Nanobody variants against ribosomal protein bS18

The target is bS18, a protein of the small ribosomal subunit, from Lentisphaerota. Its sequence, which may cover just one domain, is: MAPPKKRRRVVRNTRPKVCRFCEDAIVYIDYRDNLLLRRFITEKGKIVPRRVTGTCPNHQKMLSRAIKRARSLSVVK

The site is largely helical, with adjoining loops, and mixes arginines, acidic residues and hydrophobic side chains.

The binder is a 115-residue nanobody (VHH) that starts as: QLQLVESGGGLVQAGGSMRLSCAASRNIRYFWVGWHRQAPGKQRELVAKIDGTRTDYADSVKGRFTISRDNTKNTVYLQMNSLKVEDTAVYYCAAELYYYGEPYWGQGTQVTVSS

Co-folded model of the target and the binder:
Amino acid sequence: MAPPKKRRRVVRNTRPKVCRFCEDAIVYIDYRDNLLLRRFITEKGKIVPRRVTGTCPNHQKMLSRAIKRARSLSVVK
Amino acid sequence: QLQLVESGGGLVQAGGSMRLSCAASRNIRYFWVGWHRQAPGKQRELVAKIDGTRTDYADSVKGRFTISRDNTKNTVYLQMNSLKVEDTAVYYCAAELYYYGEPYWGQGTQVTVSS
């Protein structure tokens, strides 16, 4: 028996949003890591804003640059 | 497409331990991965989740359950200690990539805790 599609998470974490790149000590965002980049792109292809992800300004800048580079090189759609 | 297969469920005596595995068909390094459970007649509830270095647990299992992952095996684990009859449920693994998307679900594994 598969669980129903369209179910949302049951319990939302109440902790303040913290930049995951800072938590993971990431100092460089590789445009070739398409799995990472796609997490931060909507289905329409727009970059997910920091208010949603909690990404700090510095990492958001790196992320945006990596996504734009990846698009131009057809690494992401 | 991502496929998730749970394993490790079964029958265990109260006070015992059990480890569930969720094997993914591809790299899940950047996914939120969670364990949910559904007891008969009850709503599905989140038990534990892991996202990078972040972990979170339902109050009912905090201190007894531990979620972890092995990215080299594309597998997420749920170590369940000090099991209680109330932990009896079907346990489902779920993985999410997108902030706005729907999760991928496994088919579930039964955990039965007998007194």
């Amino acid at each position: 028996m598969a669980p129903p599609k369209k179910r949302r998470r049951v319990v939302r974490n109440t902790r303040p949003k913290v930049c995951r790149f800072c938590e993971d000590a990431i100092v460089y965002i590789d445009y070739r890591d398409n799995l990472l980049l796609r997490r931060f792109i909507t289905e329409k292809g727009k970059i997910v804003p920091r208010r949603v992800t909690g990404t700090c300004p510095n990492h958001q800048k790196m992320l945006s640059r990596a996504i734009k580079r990846a698009r131009s090189l057809s690494v992401v759609k | 497409q991502l496929q998730l297969v749970e394993s490790g469920g079964g029958l265990v005596q109260a006070g015992g331990s059990m480890r569930l595995s969720c094997a993914a068909s591809r790299n899940i390094r950047y996914f939120w991965v969670g364990w949910h459970r559904q007891a008969p007649g009850k709503q599905r509830e989140l038990v534990a989740k892991i996202d990078g270095t972040r972990t979170d647990y339902a109050d009912s299992v905090k201190g007894r359950f531990t979620i972890s992952r092995d990215n080299t095996k594309n597998t997420v684990y749920l170590q369940m200690n000090s099991l209680k009859v109330e932990d009896t449920a079907v346990y489902y693994c779920a993985a999410e990539l997108y902030y706005y998307g729907e999760p991928y679900w496994g088919q579930g594994t039964q955990v039965t805790v007998s007194s």

Numbering is sequential along each chain and follows no antibody scheme. All structures and binding changes are computed predictions, unconfirmed by experiment. Each candidate makes one or more replacements in the binder and is compared with the template, the best design so far.

What happens with T to S at position 53 in CDR2, together with Y to N at position 99 in CDR3?

Result: Predicted affinity is lower. The pair removes a methyl group and an aromatic ring, but neither design has a reliable modelled pose, so contacts cannot explain the decline.

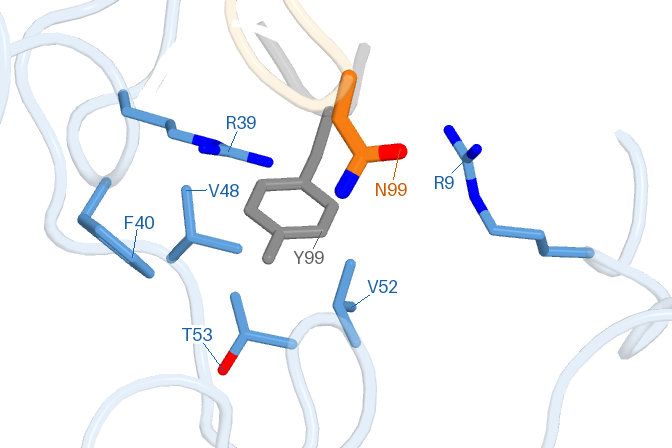
Y to N at position 99, with the old side chain gray, the new one orange, and target residues including F40, V48 and V52 blue. Each close-up shows one of several predicted models, with close polar atoms joined by dashes; the text counts only contacts that most of the models share.

How does T to D at position 53 fare?

Result: This candidate has lower predicted affinity. It adds a negative charge to CDR2, whose partners on the target remain uncertain.

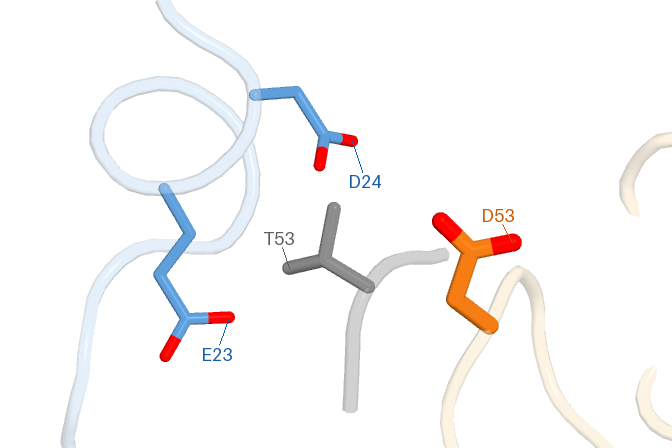
T to D at position 53, with target E23 and D24.

What about Y to L at position 30, in CDR1?

Result: Predicted affinity is lower with leucine. The ring and hydroxyl are gone, though no dependable pose shows what they contribute.

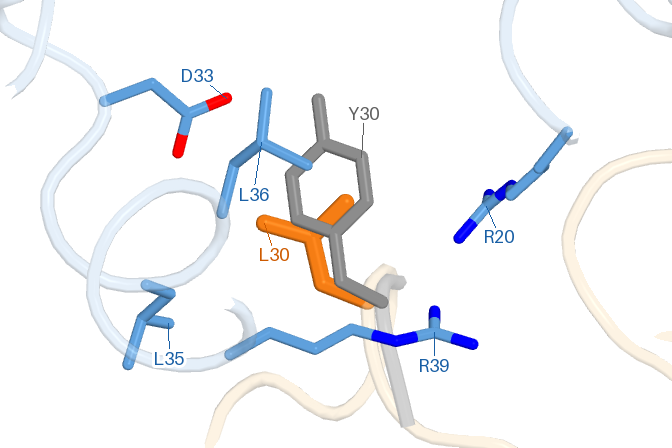
Y to L at position 30, with target D33, L35 and L36.

What does Y to R at position 99 do?

Result: It lowers predicted affinity. A positive charge may suit this arginine-rich target less than an aromatic ring does, but there are no trustworthy contacts to check.

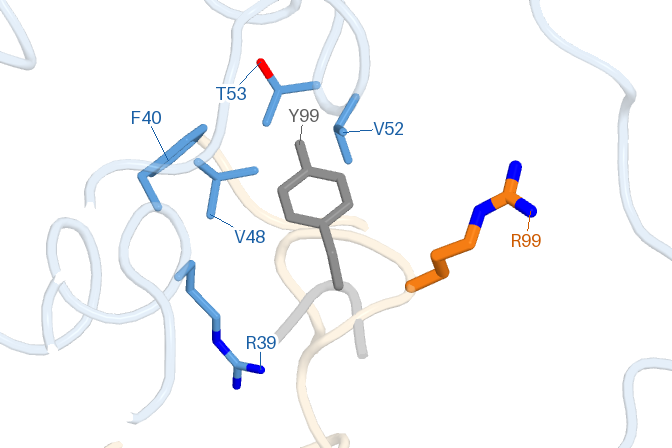
Y to R at position 99, with target R39, F40 and V48.

What follows from Y to P at position 100, in CDR3?

Result: Predicted affinity comes out lower. Proline removes an aromatic surface and restricts the backbone; with the pose unresolved, either could matter.

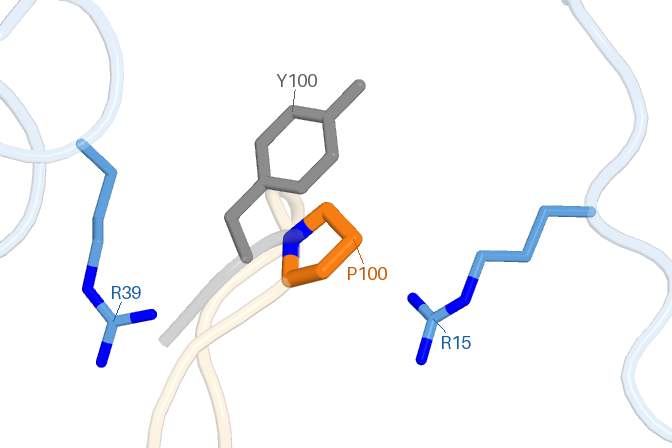
Y to P at position 100, with the old binder overlaid on the new pose and target R15 and R39.

How about P to Y at position 103, also in CDR3?

Result: Predicted affinity is essentially unchanged, and the template stays. Neither version is placed firmly enough to show why.

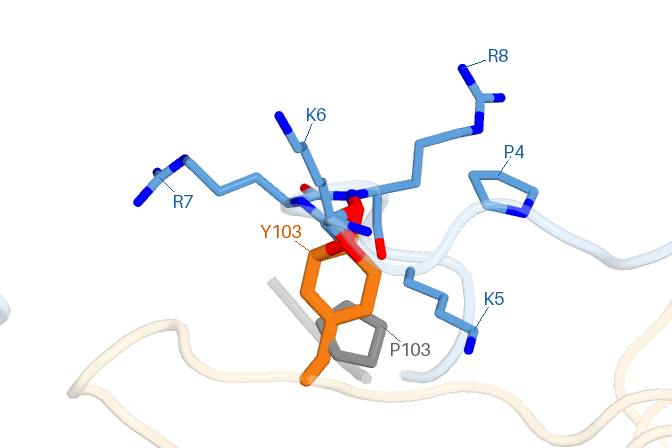
P to Y at position 103, with target residues P4 through R8.

What if Y to E at position 30 accompanies E to W at position 96, in CDR3?

Result: The combination has lower predicted affinity. CDR1 gains an acid while CDR3 trades one for a bulky ring. The pose remains uncertain, and the two effects cannot be separated.

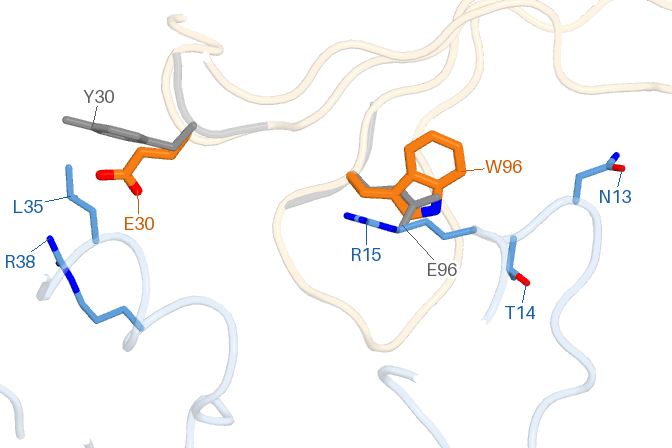
Y to E at position 30 and E to W at position 96, with the old binder overlaid on the new pose and target R15, L35 and R38.

What comes of Y to G at position 98, in CDR3?

Result: Predicted affinity is higher, and this candidate becomes the template. The binder now has a credible pose, in which G98 only grazes target R39. Since glycine offers so little contact, the benefit may come from removing an obstructive ring or letting the loop bend differently.

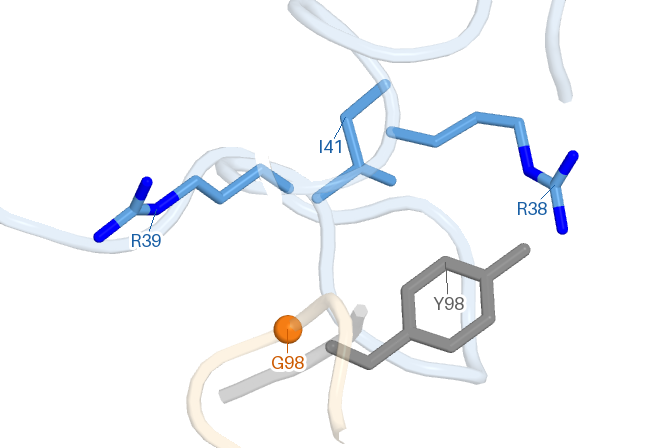
Y to G at position 98, with target R38, R39 and I41.

How does D to I at position 51, in CDR2, compare?

Result: Predicted affinity is far lower. In the template, D51 forms salt bridges with target R20 and R39, plus a backbone hydrogen bond to R20. Isoleucine cannot pair with those charges, which probably explains why the candidate lacks a clear pose.

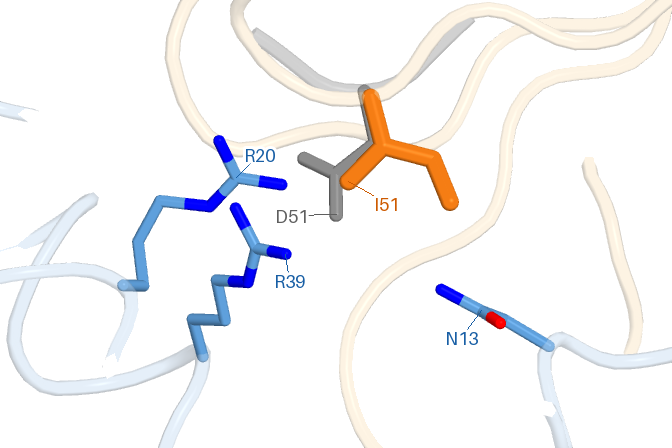
D to I at position 51, overlaid on the earlier pose, with target N13, R20 and R39.

What is the effect of L to Y at position 97, in CDR3?

Result: Tyrosine gives lower predicted affinity. Binder L97 rests against target L35, R38 and R39, and a longer, rigid ring may fit that space poorly. Its own placement is uncertain.

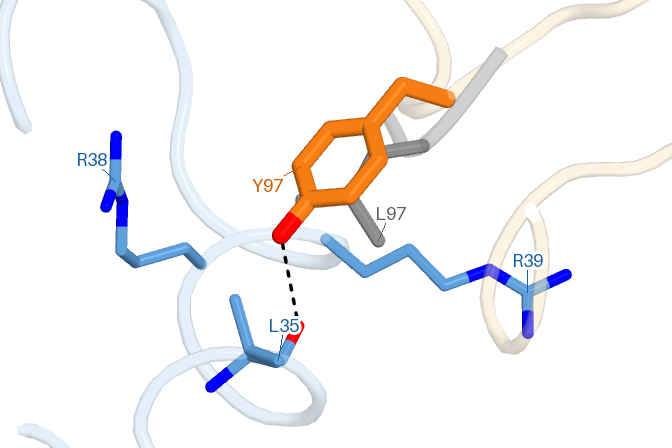
L to Y at position 97, with target L35, R38 and R39.

What does Y to N at position 99 do on its own?

Result: Predicted affinity is much lower, and the pose becomes unreliable. Binder Y99 lies against target F40, V48, V52 and T53, a mostly hydrophobic patch that a small, polar asparagine probably cannot cover.

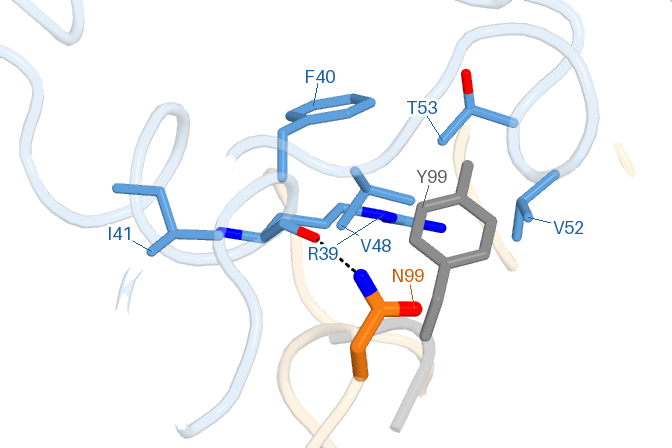
Y to N at position 99, with target F40, V48, V52 and T53.

And G to Y at position 101, in CDR3?

Result: The replacement lowers predicted affinity. Binder G101 makes only marginal contact with target E43, and the candidate has no settled pose. The ring may crowd the loop, though the contacts do not establish this.

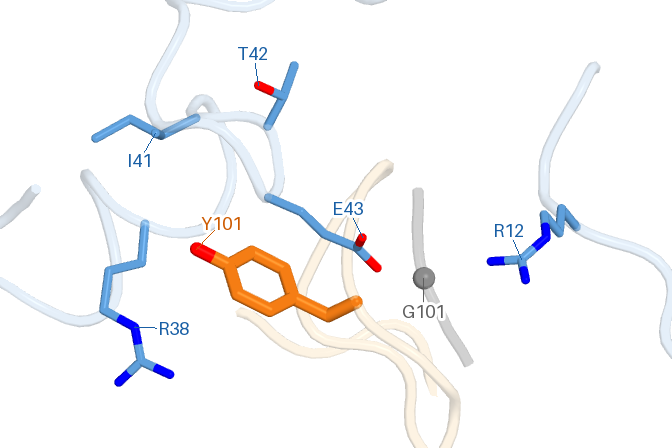
G to Y at position 101, overlaid on the earlier pose, with target R38, T42 and E43.

What happens in CDR1 with Y to E at position 30 and F to M at position 31?

Result: Together they give lower predicted affinity and an uncertain pose. Binder Y30 hydrogen-bonds to target D33, leans on L35 and L36, and makes a backbone hydrogen bond to R39; binder F31 also meets target L35. Glutamate may be unwelcome beside leucines and an aspartate, but either replacement could be responsible.

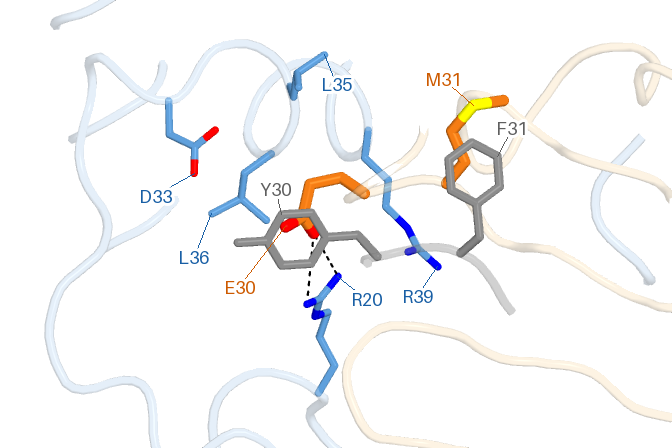
Y to E at position 30 and F to M at position 31, with target D33, L35 and L36.

What happens with Y to M at position 30 and G to E at position 101?

Result: Predicted affinity is higher, and both replacements enter the template. Binder M30 gives up the hydrogen bond to target D33 but nestles against R20, L35, L36 and R39, keeping the backbone bond to R39. Binder E101 brushes target R38, where glycine brushed E43.

The pose shifts as well: binder R29 gains a salt bridge with target D33, and binder R54 loses a hydrogen bond to the backbone of target V18. Flexible, nonpolar methionine plausibly suits the leucines, and glutamate the nearby arginine, but neither can be credited alone.

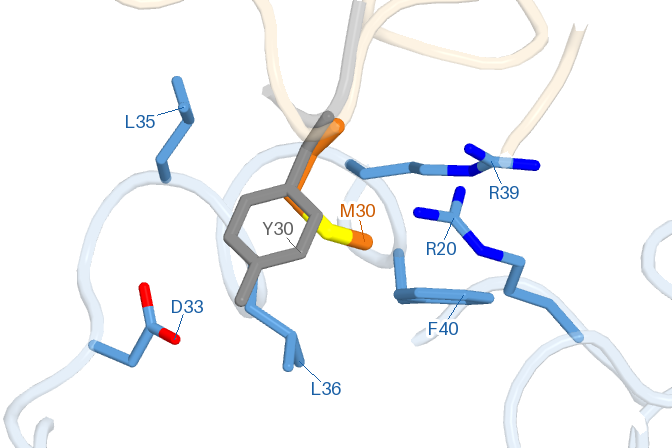
Y to M at position 30, with target R20, L35, L36 and R39.

How does L to Y at position 97 fare on this template?

Result: Here predicted affinity is far lower. Binder L97 still sits against target L35, R38 and R39, and tyrosine again leaves the pose in doubt. Losses on two templates suggest that leucine's size and shape fit better.

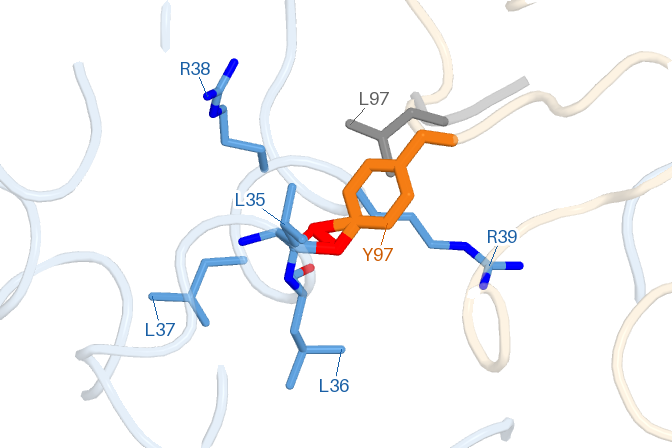
L to Y at position 97, with target residues L35 through R39.

What about R to I at position 54, in CDR2, with Y to F at position 99?

Result: This pair has much lower predicted affinity and no dependable pose. Binder R54 lies along target P16, V18 and E23 and forms a salt bridge with E23, while binder Y99 covers target F40, V48, V52 and T53. A charge and a hydroxyl disappear together, so the cost of each is unknown.

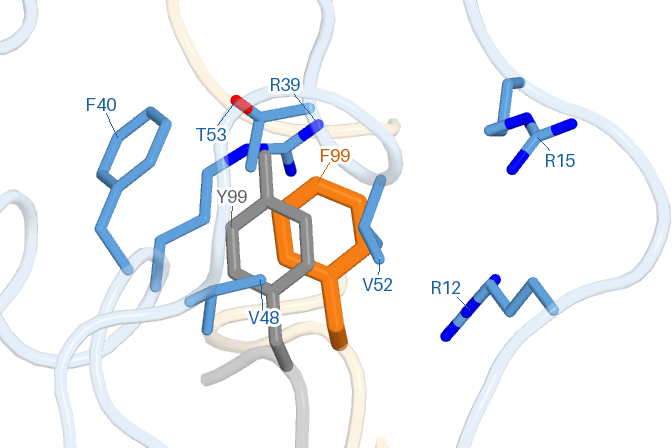
Y to F at position 99, with target F40, V48, V52 and T53.

What does R to T at position 54 do by itself?

Result: Predicted affinity is far lower, with the binder's placement unclear. Short, neutral threonine cannot form the salt bridge to target E23 and probably covers less of P16 and V18. Arginine's charge and reach may both count.

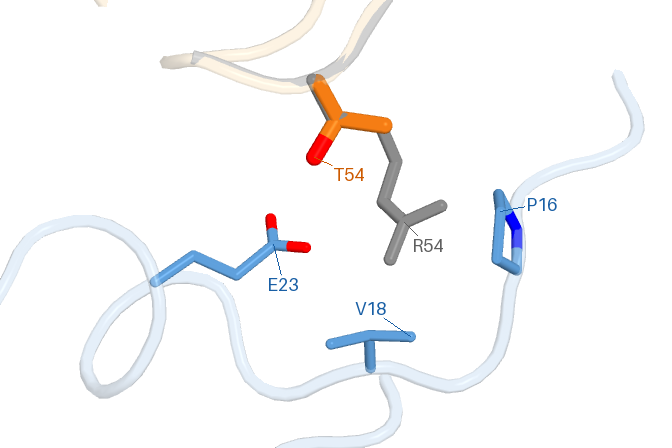
R to T at position 54, overlaid on the earlier pose, with target P16, V18 and E23.

What follows from R to N at position 29, in CDR1?

Result: Asparagine leaves predicted affinity much lower. Binder R29 makes a backbone hydrogen bond to target R20 and a salt bridge with D33. The candidate cannot be placed reliably, but losing the charge pair is a likely cause.

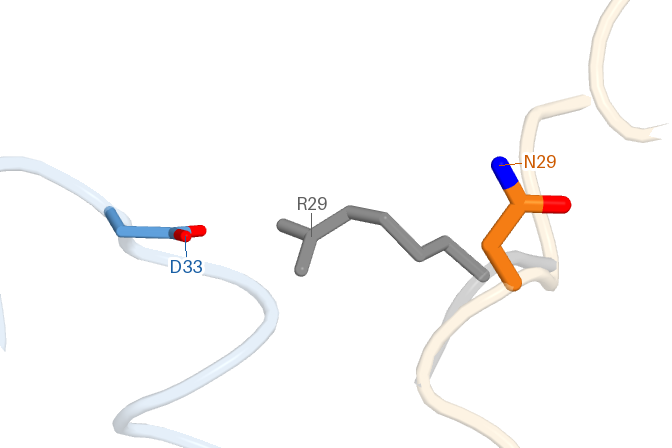
R to N at position 29, overlaid on the earlier pose, with target D33.

How does W to P at position 32, in CDR1, compare?

Result: Predicted affinity is far higher, making this the new template. Binder W32 contacts target R15 and R39, whereas P32 keeps only R39. The pose shifts, with binder R26 gaining a hydrogen bond to target N34 and contact with L35. Binder N27 and M30 leave that leucine, and binder R29 switches its salt bridge from target D33 to D24. Proline may help by removing bulk or shaping CDR1 for this arrangement.

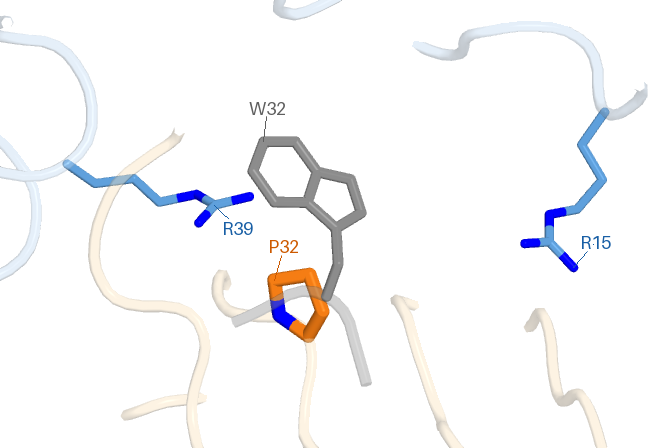
W to P at position 32, with target R15 and R39.

That candidate is the best of the series, with far higher predicted affinity than the start and a confidently modelled interface. It carries Y to M at position 30, W to P at position 32, Y to G at position 98 and G to E at position 101.

Its sequence is: QLQLVESGGGLVQAGGSMRLSCAASRNIRMFPVGWHRQAPGKQRELVAKIDGTRTDYADSVKGRFTISRDNTKNTVYLQMNSLKVEDTAVYYCAAELGYYEEPYWGQGTQVTVSS

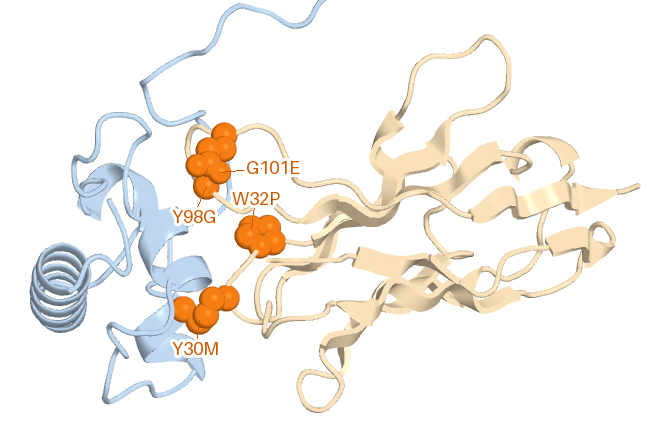
The final complex, with the target pale blue, the binder pale orange and side chains that differ from the start as orange spheres.

Against this target, the predictions favor complementary charges around hydrophobic contacts. Binder arginines at 29 and 54 pair with target D24 and E23, and an aspartate at 51 pairs with target R20. Binder D56 and E101 add salt bridges to target R15 and R38, though neither is tested alone.

For packing, they favor tyrosine at binder position 99 over target F40, V48 and V52, tyrosine at 100 against target T42 and V48, and leucine at 97 against target L35. In CDR1, nonpolar M30 and F31 together cover target F21, L35 and L36. Proline at binder position 32 and glycine at 98 are preferred to the large aromatics they replace, perhaps for reasons of space or loop shape.

The predictions argue against neutral replacements at binder positions 29, 51 and 54, asparagine or arginine at 99, proline at 100, aspartate at 53, and tyrosine at 97 or 101. Hydrophobicity alone seems insufficient at position 30, where leucine lowers the starting design's predicted affinity.